The target is a glutaredoxin family protein from Actinomycetes.

Target sequence: MPAPRLTLLGKPGCHLCDDARAIVLEVAGERGLGLEEKNILEDEALLAQYAEEIPVLLIDDRVHTIWRVDPERLRRALDAREESA

Starting antibody Fv, with heavy chain (HC) and light chain (LC) each numbered sequentially: VH: EVQLVQSGAEVKKPGASVKVSCKASGYTLTDYAMHWVRQAPGQGLEWIGGIVIIKDVTKYRQKFQGRVTMTADTSTSTVYMELSSLRSEDTAVYYCAREYGYKGSADSPDGFDVWGQGTLVTVSS VL: DVQVTQSPSSLSASVGDRVTITCRSSQSQEERKYLIEVSWYLHKPGKAPQLLIYEARYRASGVPDRFSGSGSGTDFTLTISSLQPEDFATYYCMQGTILRFTFGQGTKVEIK

Folding the sequences together gives this model.
């Protein structure tokens, strides 16, 4: 069964993005999951779509949260996905 | 102890404005969003809008766009909702409620977890 | 804005009954890039609403285990497994996608 795909959208110099990354890496590490990161300044489509919402955490390409990541809310979302399988 | 304490009841004439305050205590105001919800007599709950304080972003239900303004004063931990051009159908109890933020605790519920006591606004001719 | 419909609008029940309330959103547009956030509230006249269930299925602190939530997509359910005298109230679901929310019209649960 495929593992959940975690993607963090952000940009360099973004303090909230740095805070979000630290939390996501901690939760992902607990579960042996990777994290893909994308710099929206390098992708015109991402910039147009997400410029006002970064940092954005996607789970399986759908937005889980914007601006802040709560570790317990993320753990619950990942648990719910696994149990639905 | 987390609390939201609202300003007292108001009586207004049609065409006036009202500004309701919501003072937060027991938590860091910028960690949460604040929402306003009203209930007119005999009606259900109605979301008016909210403010994400850390980003200074407001979102309003479309029917209130142009009549409502939400602001925050972090130095006093107080959020305000101002509703203008009042009509009799704006008579309602107005609630503030906080929403999800980063907390780092297993007991951080998602949803409107803490509510103010409500403020009755009566619009009468 | 998302439109949200609860069913039923009201019901009569006895203490000990199992009660089920449903909540369905009418999809407006492609806002589907966001996961839908669902919560349930209890409201009694003269009191502030009280959060019962968040994220569709988790009980808020202090909420008895007779309350449970389920569902996915656009269809969600609140269940009270054995109705108690203090549970006669109006129940609201709230659905939304980050920053924008809509309450259902409410379900009044009356004795008998």

All structures and binding outcomes here are computed predictions, and none has been measured.

Q: Is HC K55→R better, worse or the same as the starting sequence?

A: The same, by prediction. Lysine at this CDR-H2 position rests against target W67, and so does arginine. Trading one long, positive side chain for another seems to offer the tryptophan nothing new, so the start remains the parent sequence.

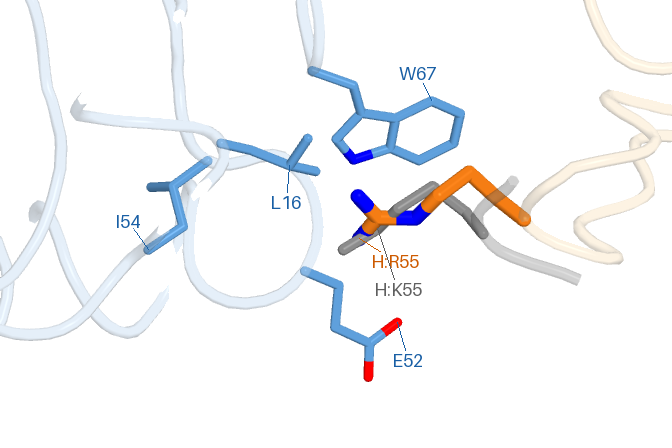
HC K55→R near target L16, E52, I54 and W67, with the old side chain in gray, the new one in orange and target residues in blue. Dashes in these pictures mark polar contacts in a single prediction; a bond that most other predictions lack is treated as absent in the text.

Q: What does HC D31→A do to the interaction?

A: Nothing notable; the modelled interaction holds. Neither aspartate nor alanine at this CDR-H1 position keeps in contact with the target, which probably explains why the charge is not missed.

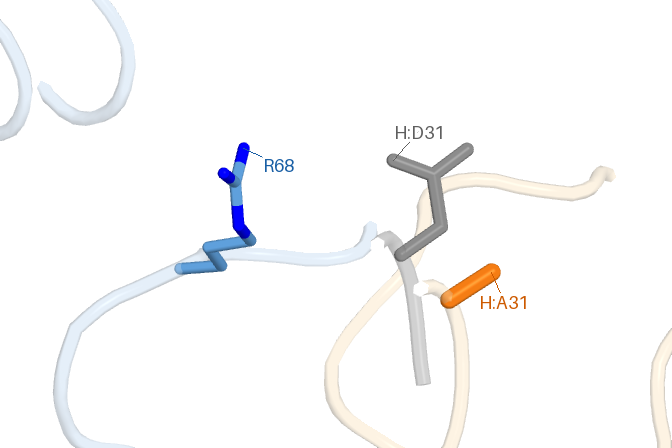
HC D31→A, shown with target R68.

Q: Should HC D110→L be considered a downgrade?

A: No, it is predicted to be a lateral move. The CDR-H3 aspartate lies against target R73 and forms a salt bridge with it. Leucine still touches the arginine but cannot pair with its charge, suggesting that this bridge adds little overall.

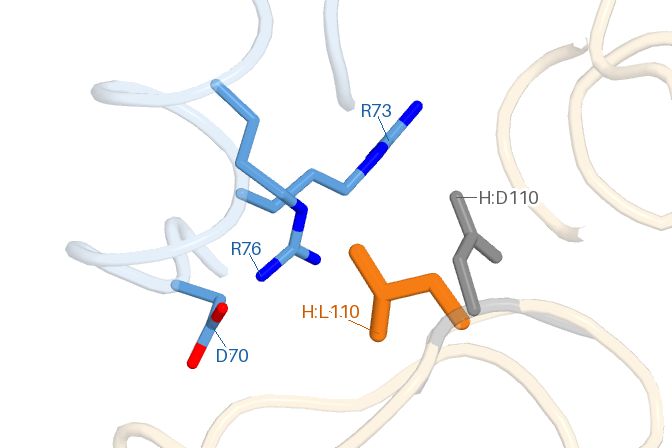
HC D110→L with target D70, R73 and R76.

Q: Does LC L35→E hurt binding?

A: No, it is predicted to help, and this mutant becomes the parent sequence. The CDR-L1 leucine sits against target strand residues R62, V63 and H64, with a backbone-to-backbone hydrogen bond to V63. Glutamate keeps that bond and the H64 packing, while adding a hydrogen bond to target H64 and a salt bridge to target R81. An acid appears to suit these polar, basic surroundings better than a hydrocarbon does.

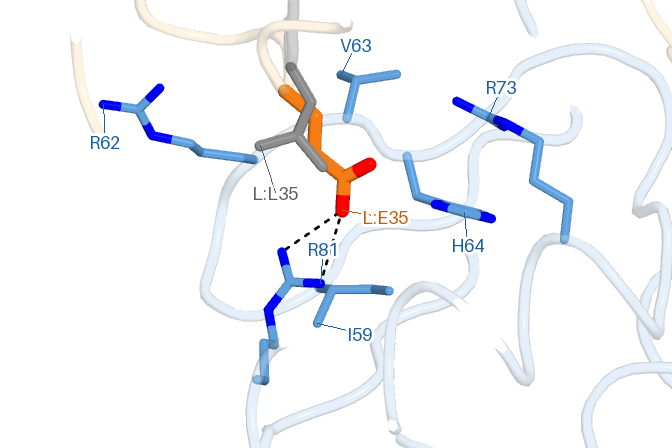
LC L35→E among target I59, R62, V63, H64, R73 and R81.

Q: Would LC E35→N make the binder better?

A: Probably not; predicted binding is worse. Asparagine can form hydrogen bonds, but it is shorter than glutamate and lacks the charge that pairs with target R81. Either difference could matter, though the mutant cannot be placed reliably enough to see which contacts survive.

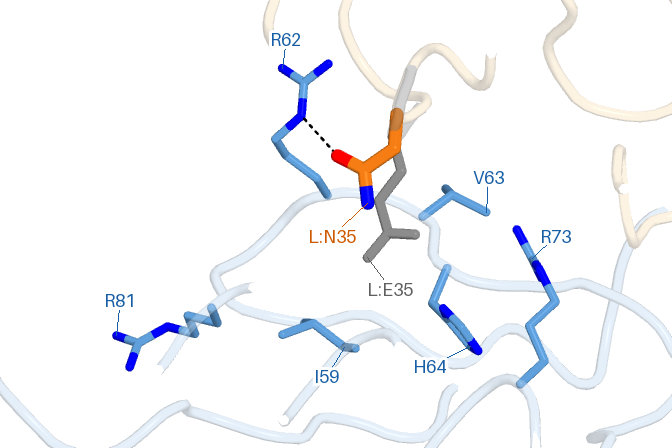
LC E35→N near target R62, V63, H64, R73 and R81.

Q: How does LC E55→W fare against the parent sequence?

A: It fares far worse in the prediction. This CDR-L2 glutamate leans on R76, in a target helix, and forms a salt bridge with it. Tryptophan removes the charge and adds a bulky ring that may not fit. That remains an inference, because the mutant's binding geometry is uncertain.

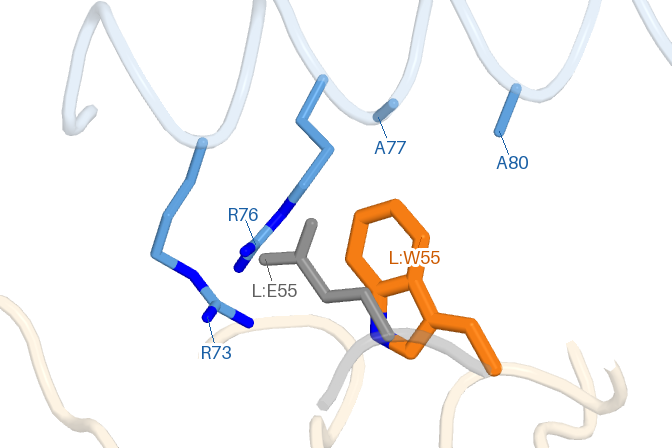
LC E55→W with target R73, R76, A77 and A80.

Q: Is LC E35→P better, worse or the same for binding the target?

A: Worse, according to the model. Proline touches target V63 and H64 but gives up glutamate's hydrogen bonds to them and its salt bridge to target R81. The binder shifts, and despite some new packing elsewhere, LC K33 loses its backbone bond to target V63 and LC R57 leaves target A80. With no backbone NH and no charge, proline is probably a poor partner for this strand.

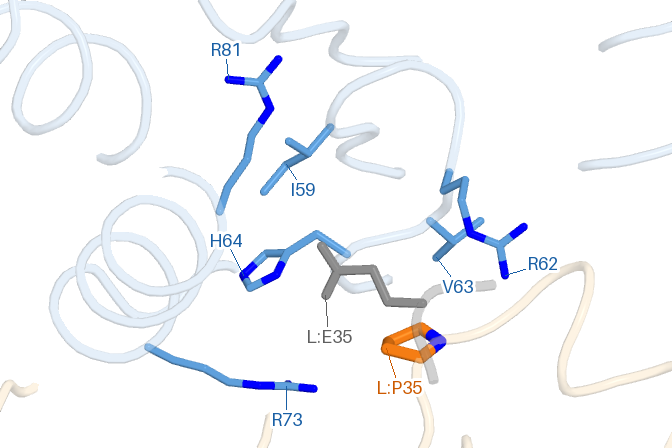
LC E35→P beside target R62, V63, H64, R73 and R81.

Q: What effect does HC K103→R have on the interaction?

A: Nothing notable is predicted. Lysine and arginine alike only graze target R68 from CDR-H3, so the swap changes little locally. Elsewhere, HC Y100 meets target D70 and HC D110 loses a salt bridge to target R76, with no clear net effect.

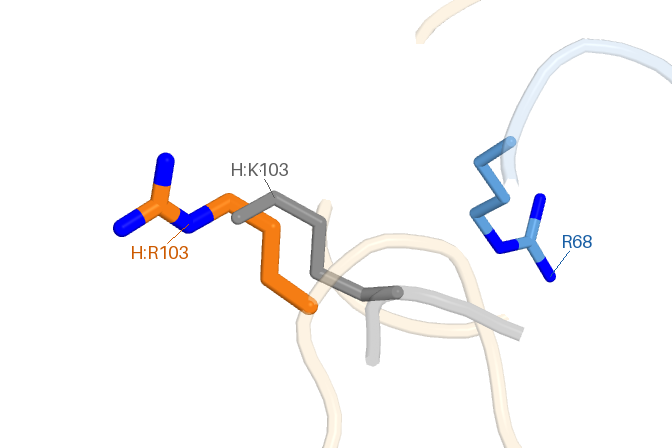
HC K103→R next to target R68.

Q: Is HC D110→G a step down from the parent sequence?

A: No, the computed result is a step sideways. In the current parent sequence, the aspartate forms salt bridges with target R73 and R76. Glycine makes no lasting contact, and LC E55 moves its packing from target R76 to R73. Like the leucine mutant, this suggests that the acid at HC 110 is dispensable.

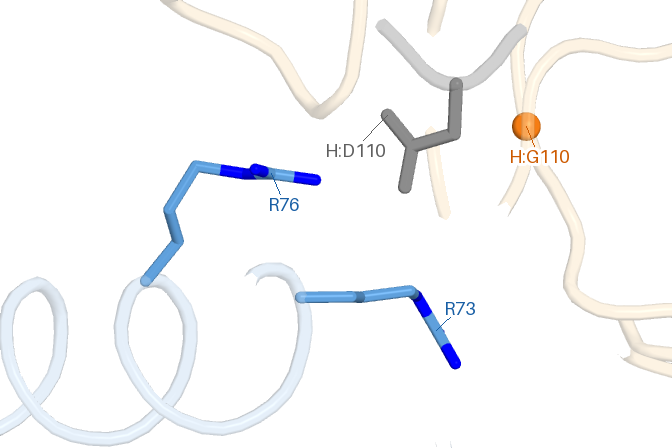
HC D110→G with target R73 and R76.

Q: Does HC K55→F cost the antibody any affinity?

A: No, predicted affinity improves, and the edit joins the parent sequence. Lysine touches target W67, whereas phenylalanine reaches target L16 as well. An aromatic ring plausibly covers this hydrophobic patch better than lysine or arginine can. Other contacts rearrange too: HC Y100 and HC D110 gain packing on target D70 and R73 respectively, while the salt bridges from HC D110 to target R76 and from LC E35 to target R81 drop out.

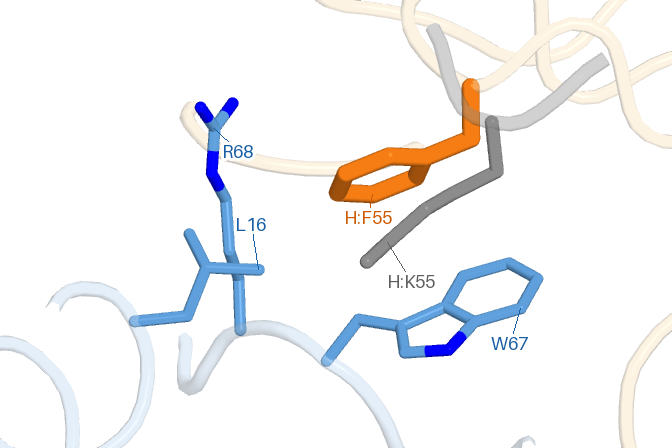
HC K55→F near target L16, W67 and R68.

Q: Would LC R32→S improve the binder?

A: Probably not; modelled binding looks unchanged. The CDR-L1 arginine only brushes target R62, while serine hydrogen-bonds to it through the backbone. HC I54 also meets target R68, and LC E35 picks up packing on target R62 and a salt bridge to target R73. The contacts do not explain why these additions bring no gain.

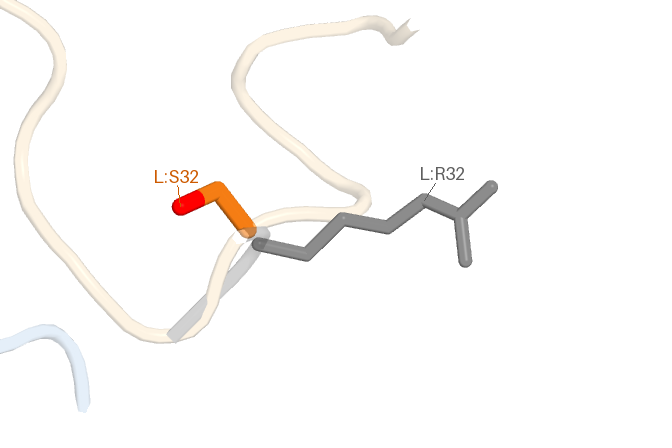
LC R32→S, with no target residue close enough to draw.

Q: How does LC E55→D compare with the parent sequence?

A: It is predicted to fare worse. Aspartate preserves the salt bridge to target R76 but loses glutamate's packing against it, and a new bridge from HC D110 to the same arginine does not make up the difference. Charge alone seems insufficient here; glutamate's extra methylene probably supplies useful reach.

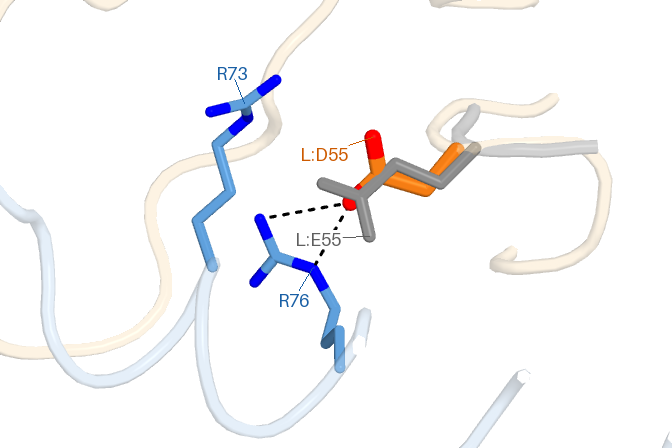
LC E55→D beside target R73 and R76.

Q: With HC F55 now in place, is LC E55→W better, worse or the same?

A: Far worse again, by prediction. The edit removes the glutamate that packs and pairs with target R76, and once more no trustworthy arrangement of the complex emerges. The improved heavy chain apparently cannot compensate.

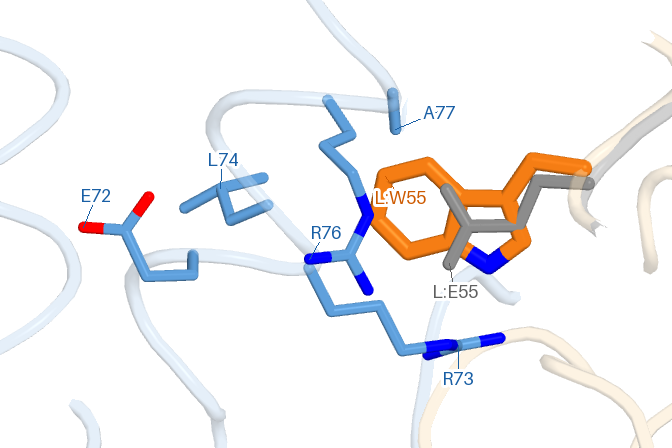
LC E55→W laid onto the earlier design's pose, with target E72, R73, L74, R76 and A77.

Q: What does HC F55→Y do to the interaction?

A: It loosens the modelled interaction. Tyrosine contacts target L16 and W67 just as phenylalanine does, and LC E35 even regains its salt bridge to target R81, so the contacts do not account for the decline. One possibility is that the added hydroxyl is costly to accommodate at a hydrophobic patch.

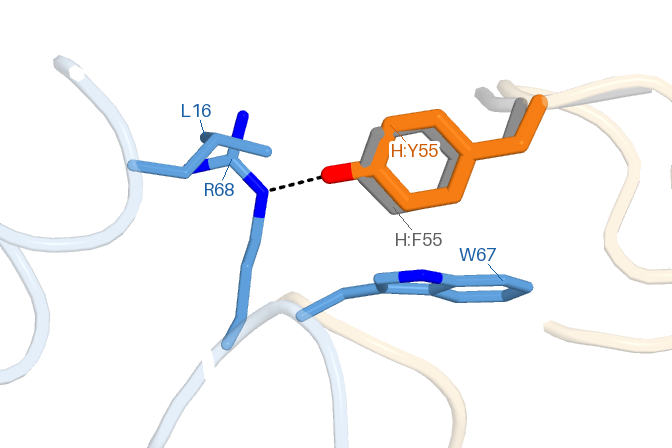
HC F55→Y with target L16, W67 and R68.

Q: Should we count LC K33→L as a downgrade?

A: No, it is expected to be a lateral move. Lysine and leucine make the same backbone-to-backbone hydrogen bond with target V63. Since that bond uses no side-chain atoms, it makes sense that this CDR-L1 position accepts quite different chemistry.

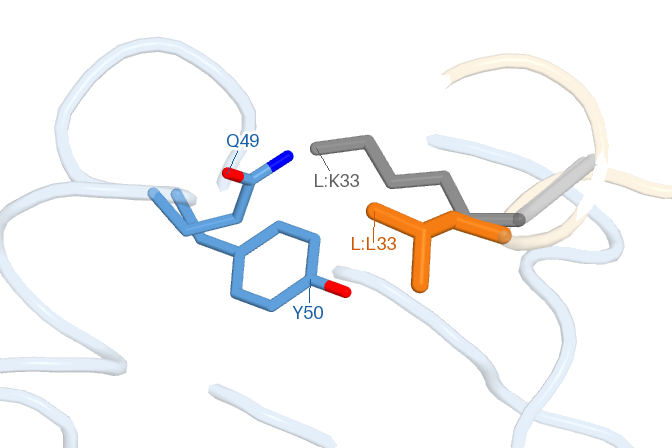
LC K33→L near target Q49 and Y50.

Q: Is HC D107→S bad for binding?

A: No, it helps in the prediction and is carried into the parent sequence. Aspartate at this CDR-H3 position has no stable contact, whereas serine hydrogen-bonds to target T65 and to the backbone of target I66, and nestles against I66. HC Y102 also moves off target W67 and gains V69, D70 and P71, while HC Y100 and HC D110 lose some packing. A small, neutral side chain may let the loop settle against the strand where a carboxylate could not.

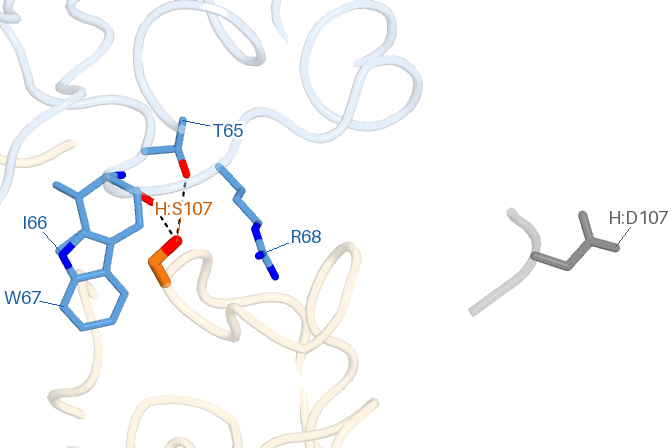
HC D107→S, with the old binder laid onto the new pose beside target T65, I66, W67 and R68.

Q: Would LC E55→S make a better binder?

A: Probably not; computed binding looks worse. Serine hardly reaches target R76, losing glutamate's packing and salt bridge. HC A106 gains contact with target W67, while HC K103 loses a backbone hydrogen bond to target R68. Together with aspartate and tryptophan, serine suggests that LC 55 needs both length and negative charge.

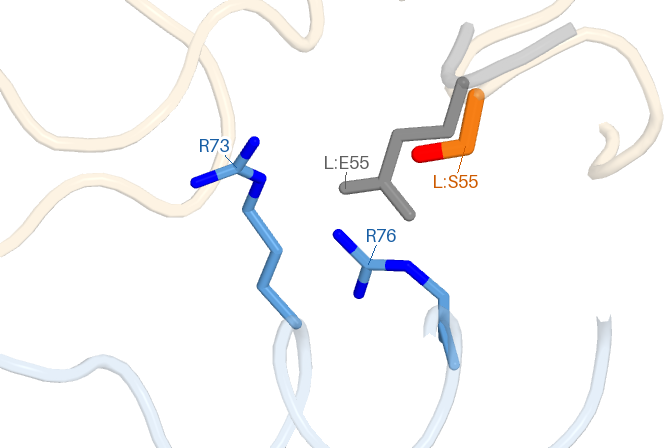
LC E55→S with target R73 and R76.

The best design of the series is LC L35→E / HC K55→F / HC D107→S. It is predicted to bind far better than the start, with moderate confidence in the modelled interface.

Final sequence: VH: EVQLVQSGAEVKKPGASVKVSCKASGYTLTDYAMHWVRQAPGQGLEWIGGIVIIFDVTKYRQKFQGRVTMTADTSTSTVYMELSSLRSEDTAVYYCAREYGYKGSASSPDGFDVWGQGTLVTVSS VL: DVQVTQSPSSLSASVGDRVTITCRSSQSQEERKYEIEVSWYLHKPGKAPQLLIYEARYRASGVPDRFSGSGSGTDFTLTISSLQPEDFATYYCMQGTILRFTFGQGTKVEIK

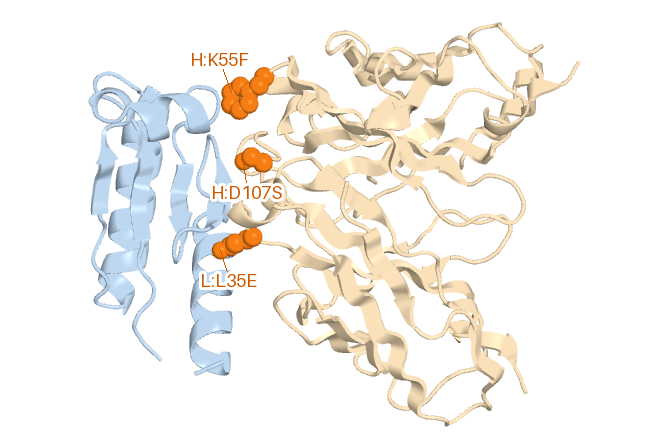
The final complex, with the target in pale blue, the binder in pale orange and the side chains that differ from the start as orange spheres.

So what does this target want from a binder? Along its strand, the predictions favor backbone hydrogen bonds from LC 33 and LC 35 to target V63. Glutamate does best at LC 35, where in the final model it engages target H64, R73 and R81. Farther along, a small polar serine at HC 107 suits target T65 and I66.

At target L16 and W67, the predictions favor a nonpolar aromatic ring, HC F55, with HC V52 and HC V57 also against the tryptophan. At target R76, they favor keeping glutamate at LC 55. By comparison, HC 31, HC 103, HC 110, LC 32 and LC 33 tolerate the replacements tried, even where that removes a salt bridge.

The choices to avoid, on these predictions, are asparagine or proline at LC 35, tyrosine or a positive side chain at HC 55, and aspartate at HC 107. At LC 55, shorter side chains lose ground, and bulky tryptophan loses the most.